# Designing a minibinder for a PadR domain protein

The target was the transcription regulator PadR N-terminal domain-containing protein from unclassified Acidobacteriota.

Target sequence: MTEQRLPSISSSESLVLDLLESSERYGLELVDASGGRLKRGSIYVTLGRMEAKGFVASRQEDRPAGAIGLPRRLYRPTPYGLKVRDAYRLLRDALALKPAEAQ

Starting binder: HNNFEGLSPEELAEVRRISRKFREKLREIFEQLVHLVVQLWIYLEEGGGGEYKEEIRETLRELRRLVKEFKRVRKKYRKFLREARERAQ

The predicted pose of the binder on its target:
């Protein structure tokens, strides 16, 4: 899997991982927590792609007996996803900080 | 800054086409860099520093090469954009 079709990670996907690191969340909770940086119209497509790439995992909500409405999916980050996010952030910062403007 | 107001529609389309090629190349290199950093961390975690010595060295060489290539392509892109803005004035 290493040289063909390497998984890409976007800034939006990195944000999703940040928001999931503190707690499992539903898709709409991610939109709400993002302060407008994630959009309701695209969040589930984004989560689906992230799950396919192995960045997040999901499970169906455990519900009380007699609960009304459809169960929601809870998402959590994977260890691999967190590594990819950290590498992305490291490289973005390292390449953006050069050259230094001082001295 | 995409201030290319002085260009004809045909000139603007060409600037946009070339810019897209540069951005695609930079994205490809960056994704490879991310992969190599993750690969390096996996080797370090699994090998305890000794078992994957040659793989780590190769990964570091590839990282250095691709960082240089990223910077070279980015420098060419910045030059292209500067020259295109000058033509637009």

No binder here was made or tested; all structures and binding effects are predictions.

## E45F+R74Y

The E45F+R74Y candidate, modelled with the target, seemed a far weaker binder than the starting design, which remained the template. In the binder, E45 on helix 1 had formed a salt bridge with target K83, and R74 on helix 2 had hydrogen-bonded to the backbone of target L95. The candidate had no reliable pose, so trading these charges for aromatic rings could only be judged as a whole.

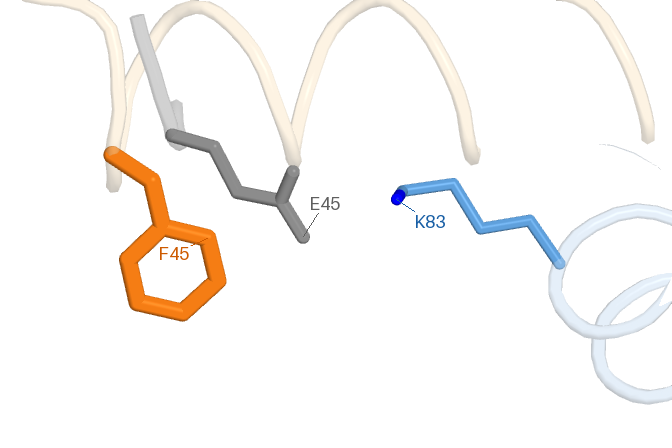
E45F near target K83, overlaid on the template's pose, with the old side chain gray, the new one orange and target residues blue. The close-ups each come from a single predicted structure, whose polar contacts are dashed; the text goes by what most predictions agree on, which may be fewer bonds.

## E31L+H35F

E31L+H35F made the binder stickier in the prediction, and this candidate became the template. On helix 1, L31 kept the glutamate's contact with target S8 and also reached target L6, while F35 rested on target P7 where histidine had met L6. Greasier side chains plausibly suited the leucine and proline of this loop.

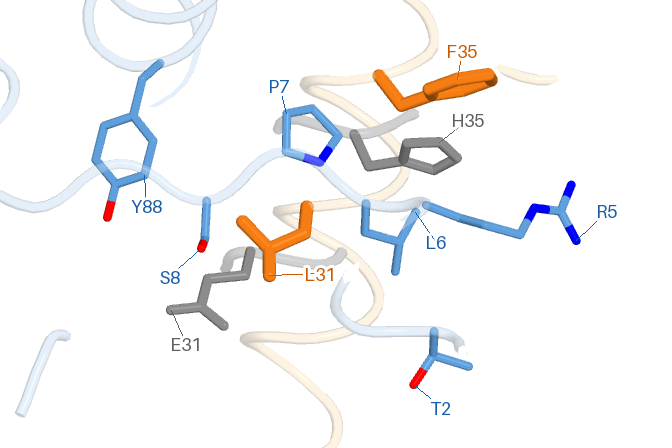
E31L+H35F beside target L6, P7 and S8.

## R23K+E45R

Computationally, R23K+E45R bound far less favorably than the template and was dropped. Binder R23, on helix 1, had hydrogen-bonded to the backbone of target Q103. No dependable pose emerged, but arginine at 45 would put a positive charge opposite target K83, a likely liability.

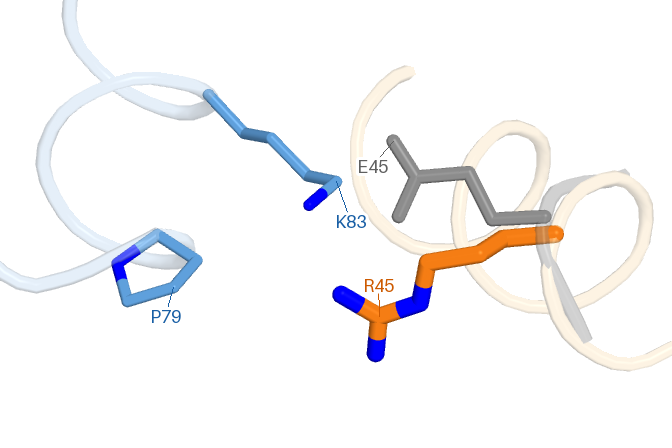
E45R overlaid on the template's pose, near target P79 and K83.

## V34A+F35Q+I42V+E45S

Placed in the template, V34A+F35Q+I42V+E45S shifted predicted binding sharply for the worse. Along binder helix 1, V34 had lain against target Y88 and L91, F35 against P7, and I42 and E45 against K83. The model settled on no clear arrangement, perhaps because so much nonpolar surface went along with the acid.

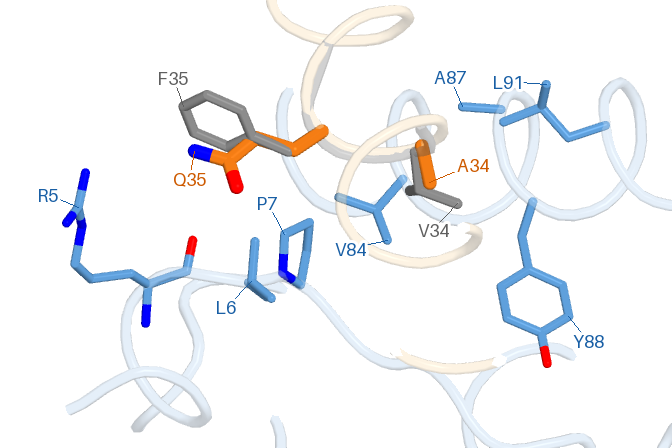
V34A+F35Q overlaid on the template's pose, near target P7, Y88 and L91.

## F30I+L31M+F35R+R78K

Predicted binding after F30I+L31M+F35R+R78K was far worse than the template's, with no trustworthy pose. Binder F30 had nestled among target Y88, L91, R92, L95 and L97, a site isoleucine might fill poorly. The other substitutions altered the binder's contacts with the target's L6–S8 loop and its helix 2 salt bridge from R78 to target E101, so the cause stayed open.

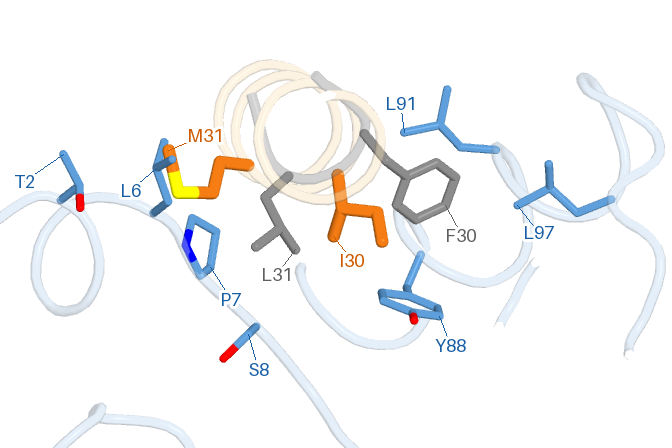
F30I+L31M overlaid on the template's pose, near target L6, S8, Y88 and L91.

## L12A+E28Y+F35A+R74Q

Compared with the template, L12A+E28Y+F35A+R74Q showed a predicted gain in affinity and took its place. On helix 1, Y28 packed against target L6, which glutamate had only grazed. A35 still met target P7, so a ring was apparently unnecessary there, and position 12 stayed clear of the target.

On helix 2, Q74 kept the hydrogen bond to the target L95 backbone and added one to target E101. Binder Y77 now leaned on E101 too, and binder R78 bonded to the target A96 backbone, despite nearing the like charge of target K98. Either region could have supplied the gain.

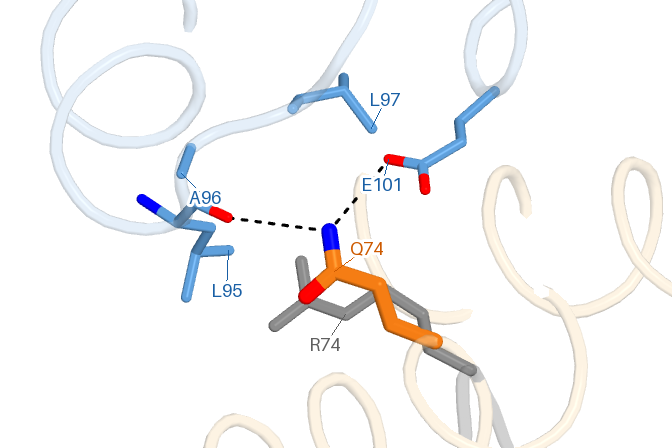
R74Q with target L95, A96, L97 and E101.

## F30Y+L31E+L33M+V67K

The modelled F30Y+L31E+L33M+V67K candidate seemed a weaker binder and was set aside. Binder Y30 kept the phenylalanine's packing and added hydrogen bonds to the backbone of target Y88 and R92. M33 reached target L95 as well as L91, while K67 on helix 2, like valine, only brushed L95. E31, however, lost target S8. Burying a hydroxyl or restoring a charge beside target L6 may have outweighed the new contacts.

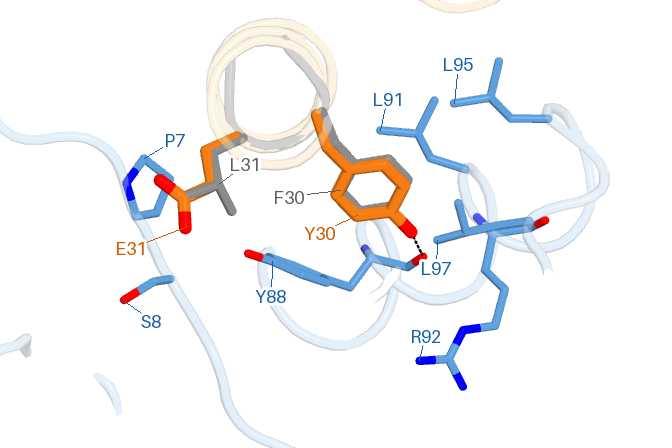
F30Y+L31E with target S8, Y88, L91, R92 and L95.

## Y28L+L33I+I42T+R78G

Y28L+L33I+I42T+R78G left the binder far less sticky in the model. Binder I33 still met target L91, but L28 and T42 scarcely reached target L6 and K83, respectively. G78 gave up the arginine's hold on target A96, K98 and E101, and the hydrogen bonds from binder R23 and Q74 to target Q103 and E101 also vanished. Glycine may have loosened helix 2 as well.

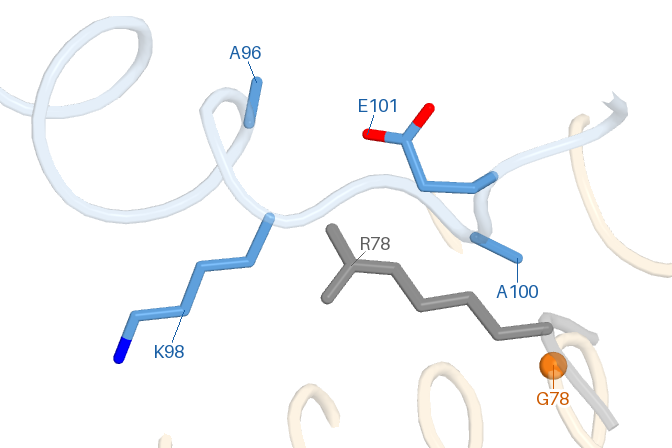
R78G near target A96, K98 and E101.

## F30M+L31P+E45K+R65Q

Computationally, F30M+L31P+E45K+R65Q bound less favorably than the template. Binder M30 retained target Y88 and L91 but lost R92, L95 and L97, suggesting that methionine covered the site less well than a ring. P31, an awkward residue within a helix, kept target S8 but lost L6, and K45 made no bridge to target K83. Position 65, on helix 2, had no lasting contact either way.

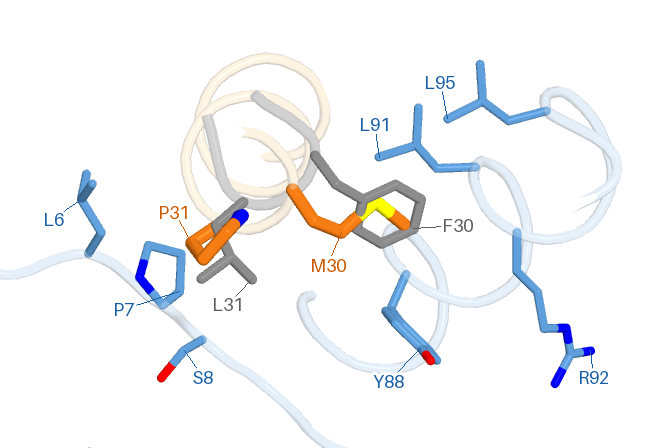
F30M+L31P with target L6, S8, Y88 and L91.

## R23E+L33K+A35M+I42K

Introducing R23E+L33K+A35M+I42K moved predicted binding strongly in the unfavorable direction and left the pose uncertain. Binder A35 had touched target P7, and methionine would need more room. The charges looked more suspect: judging from the template, binder E23 would face target E101, K33 the hydrophobic target L91, and K42 the positive target K83.

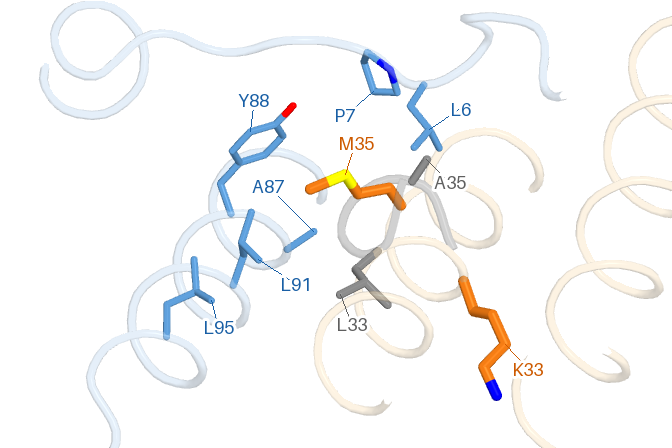
A35M+L33K near target P7 and L91.

## Q32D+E45S+F70Y+R78W

After Q32D+E45S+F70Y+R78W, computed binding was far poorer than the template's. The shorter D32 on helix 1 hardly touched target L6, where glutamine had packed, and S45 lost the bridge to target K83. On helix 2, Y70 added target L97 to the phenylalanine's L95 contact, but W78 found no steady partner. Bulk apparently could not replace arginine's charge and hydrogen bonding.

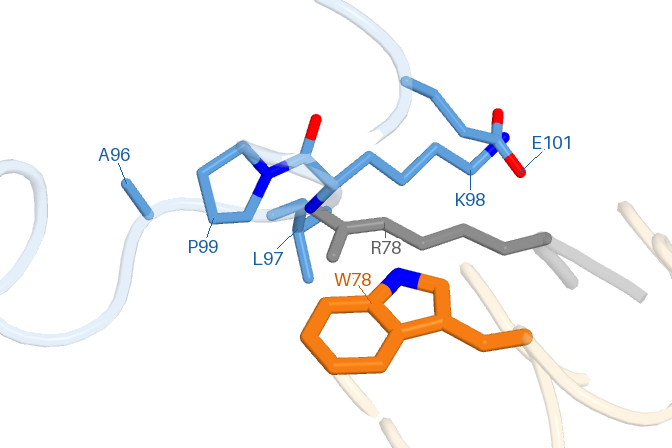
R78W near target A96, K98 and E101.

## Q32E+R78N

Relative to the template, Q32E+R78N showed a predicted loss of affinity. Binder E32 still lay against target L6, whereas N78 lost the arginine's links to target A96, K98 and E101. Binder R23 also left target Q103, and F30 left target L97. This pointed toward position 78, although the new charge at 32 could have contributed.

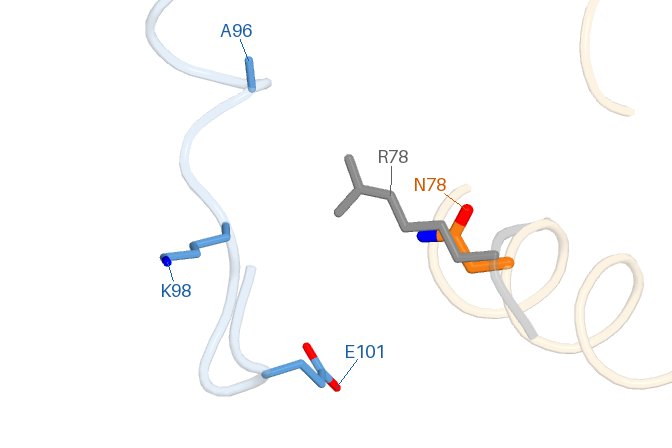
R78N near target A96, K98 and E101.

## S8P+R27W

Modelled in the complex, S8P+R27W appeared to be a weaker binder. Binder position 8 sat in a loop and made no stable contact before or after. On helix 1, R27 had skimmed target S8, while W27 packed against target Y88 and Q103. Binder R23 lost its hold on Q103, so the indole may have displaced a useful interaction.

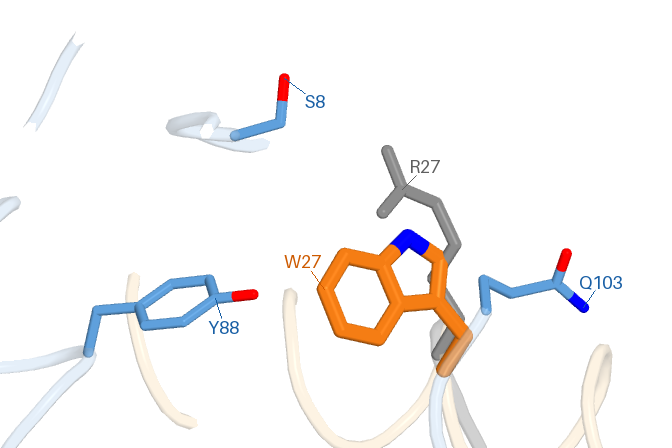
R27W with target S8, Y88 and Q103.

## Q32M+Y77K

Q32M+Y77K was predicted to make the binder far less sticky. Binder Q32 had packed against target L6, and Y77 against target E101. Methionine beside a leucine and lysine beside a glutamate both looked chemically reasonable, yet no reliable pose formed. The contacts did not explain this result.

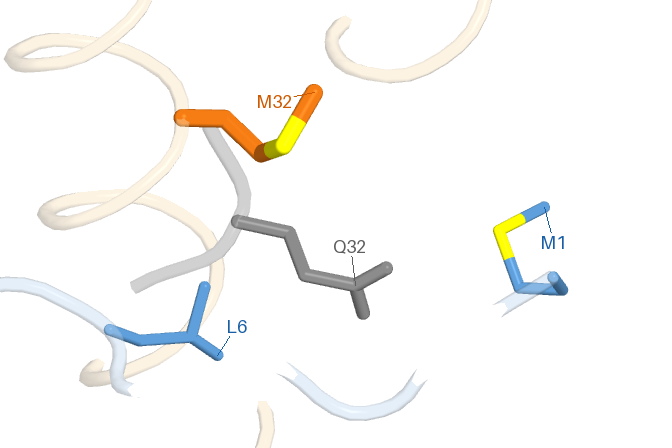
Q32M overlaid on the template's pose, near target M1 and L6.

## R23Q+V34Q+V67A+R78K

In the calculation, R23Q+V34Q+V67A+R78K bound much less favorably than the template. Binder Q34 exchanged valine's packing on target Y88 and L91 for a hydrogen bond to the target P7 backbone, probably a poor trade in a hydrophobic site. Q23, A67 and K78 made no lasting contact, and binder Q74 and Y77 slipped from target L95 and E101, respectively. Keeping the positive charge at 78 had not preserved the salt bridge.

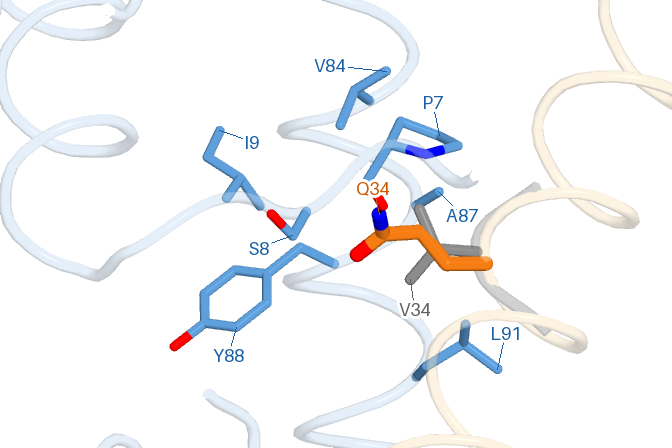
V34Q with target P7, Y88 and L91.

## L26H+F30V+V34W+F70V

Added to the template, L26H+F30V+V34W+F70V shifted modelled binding steeply downward, with no convincing pose. Binder L26, on helix 1, had only grazed target E101. The valines removed both rings that had met target L95, while tryptophan at 34 plausibly overfilled the space beside target Y88 and L91.

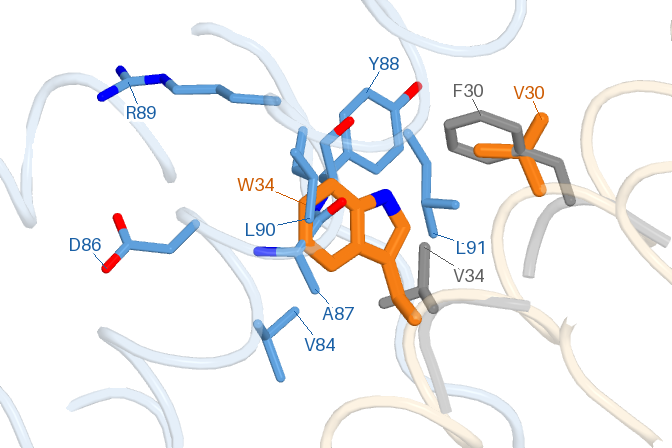
F30V+V34W overlaid on the template's pose, near target A87, Y88 and L91.

## Y28H+G49P

Predicted binding after Y28H+G49P was on par with that of the template, which was retained. Binder H28 replaced tyrosine's packing on target L6 with a hydrogen bond to target E3, possibly an even exchange. Position 49, in a binder loop, stayed off the target.

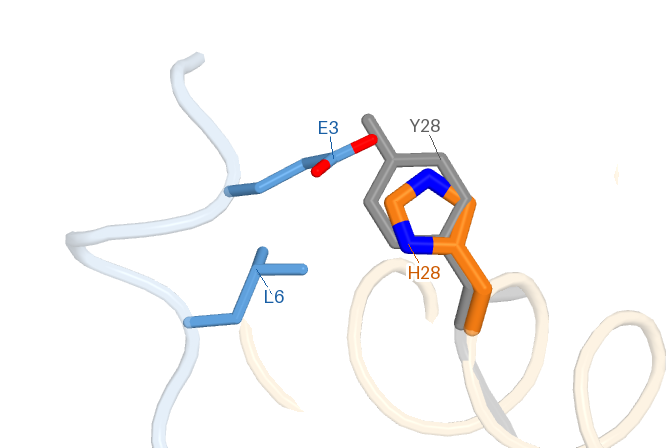
Y28H with target E3 and L6.

## V38F+R65I

Against the template, V38F+R65I showed a large predicted loss of affinity and no dependable pose. Binder V38, on helix 1, had fitted among target Y80, K83 and V84, whereas R65 had no steady contact. Crowding by the phenyl ring was the likelier explanation, though an effect of I65 on the binder itself could not be excluded.

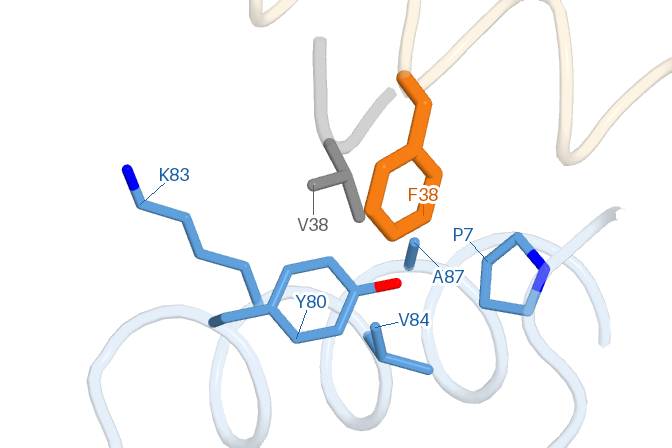
V38F near target Y80, K83 and V84.

## V38R+R65W+F70L+R78H

The V38R+R65W+F70L+R78H candidate seemed a far weaker binder when modelled, and its pose was unresolved. Binder R38 would bring bulk and positive charge to valine's site beside target K83. W65 lay at a position without lasting contact, but L70 removed a ring from target L95 and H78 replaced the arginine bridging to target E101. No single cause could be separated out.

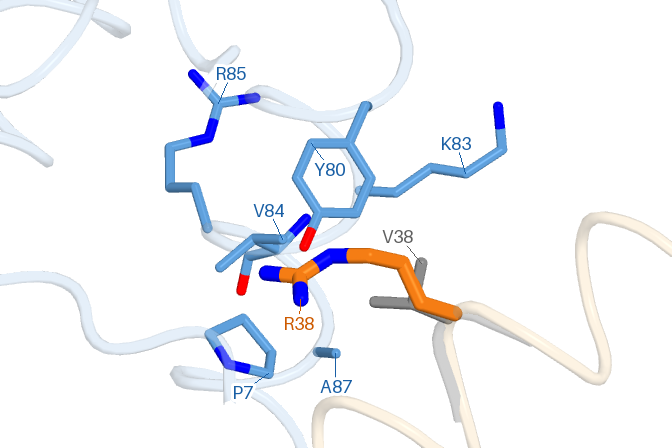
V38R overlaid on the template's pose, near target Y80, K83 and V84.

## The final design

The best design carried L12A+E28Y+E31L+H35A+R74Q. It was predicted to bind far better than the start, with a confidently modelled interface.

Final binder: HNNFEGLSPEEAAEVRRISRKFREKLRYIFLQLVALVVQLWIYLEEGGGGEYKEEIRETLRELRRLVKEFKRVQKKYRKFLREARERAQ

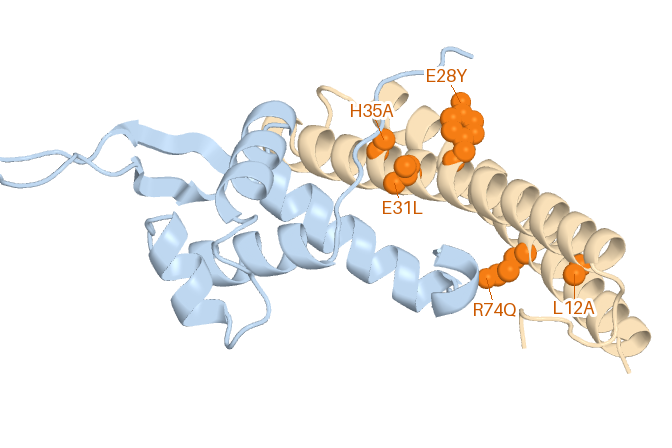
The final complex, with the target pale blue, the binder pale orange and side chains that differ from the start as orange spheres.

## What the predictions favor

Because substitutions always came in groups, these preferences are inferences. The predictions favored a hydrophobic face on binder helix 1 against the target helix spanning Y80 to L95. In the binder, that meant phenylalanine at 30, leucine at 33 and compact valines at 34 and 38, with V37 and W41, which were never varied, completing the surface. Binder I42 and an acid at 45 suited target K83.

At the target's L6–S8 loop, the models favored leucine at binder position 31 and glutamine at 32. Alanine sufficed at 35, and position 28 accepted tyrosine or histidine.

From target L95 to Q103, the predictions favored binder F70 and Y77 for packing, Q74 for hydrogen bonds, and arginines at 23 and 78. Every candidate that replaced binder F30, V34, V38, E45 or R78 was predicted to bind worse. The changes to avoid appeared to be new positive charge facing target K83, bulky or polar residues in the valine sites, and new contacts bought at the cost of those around target E101 and Q103.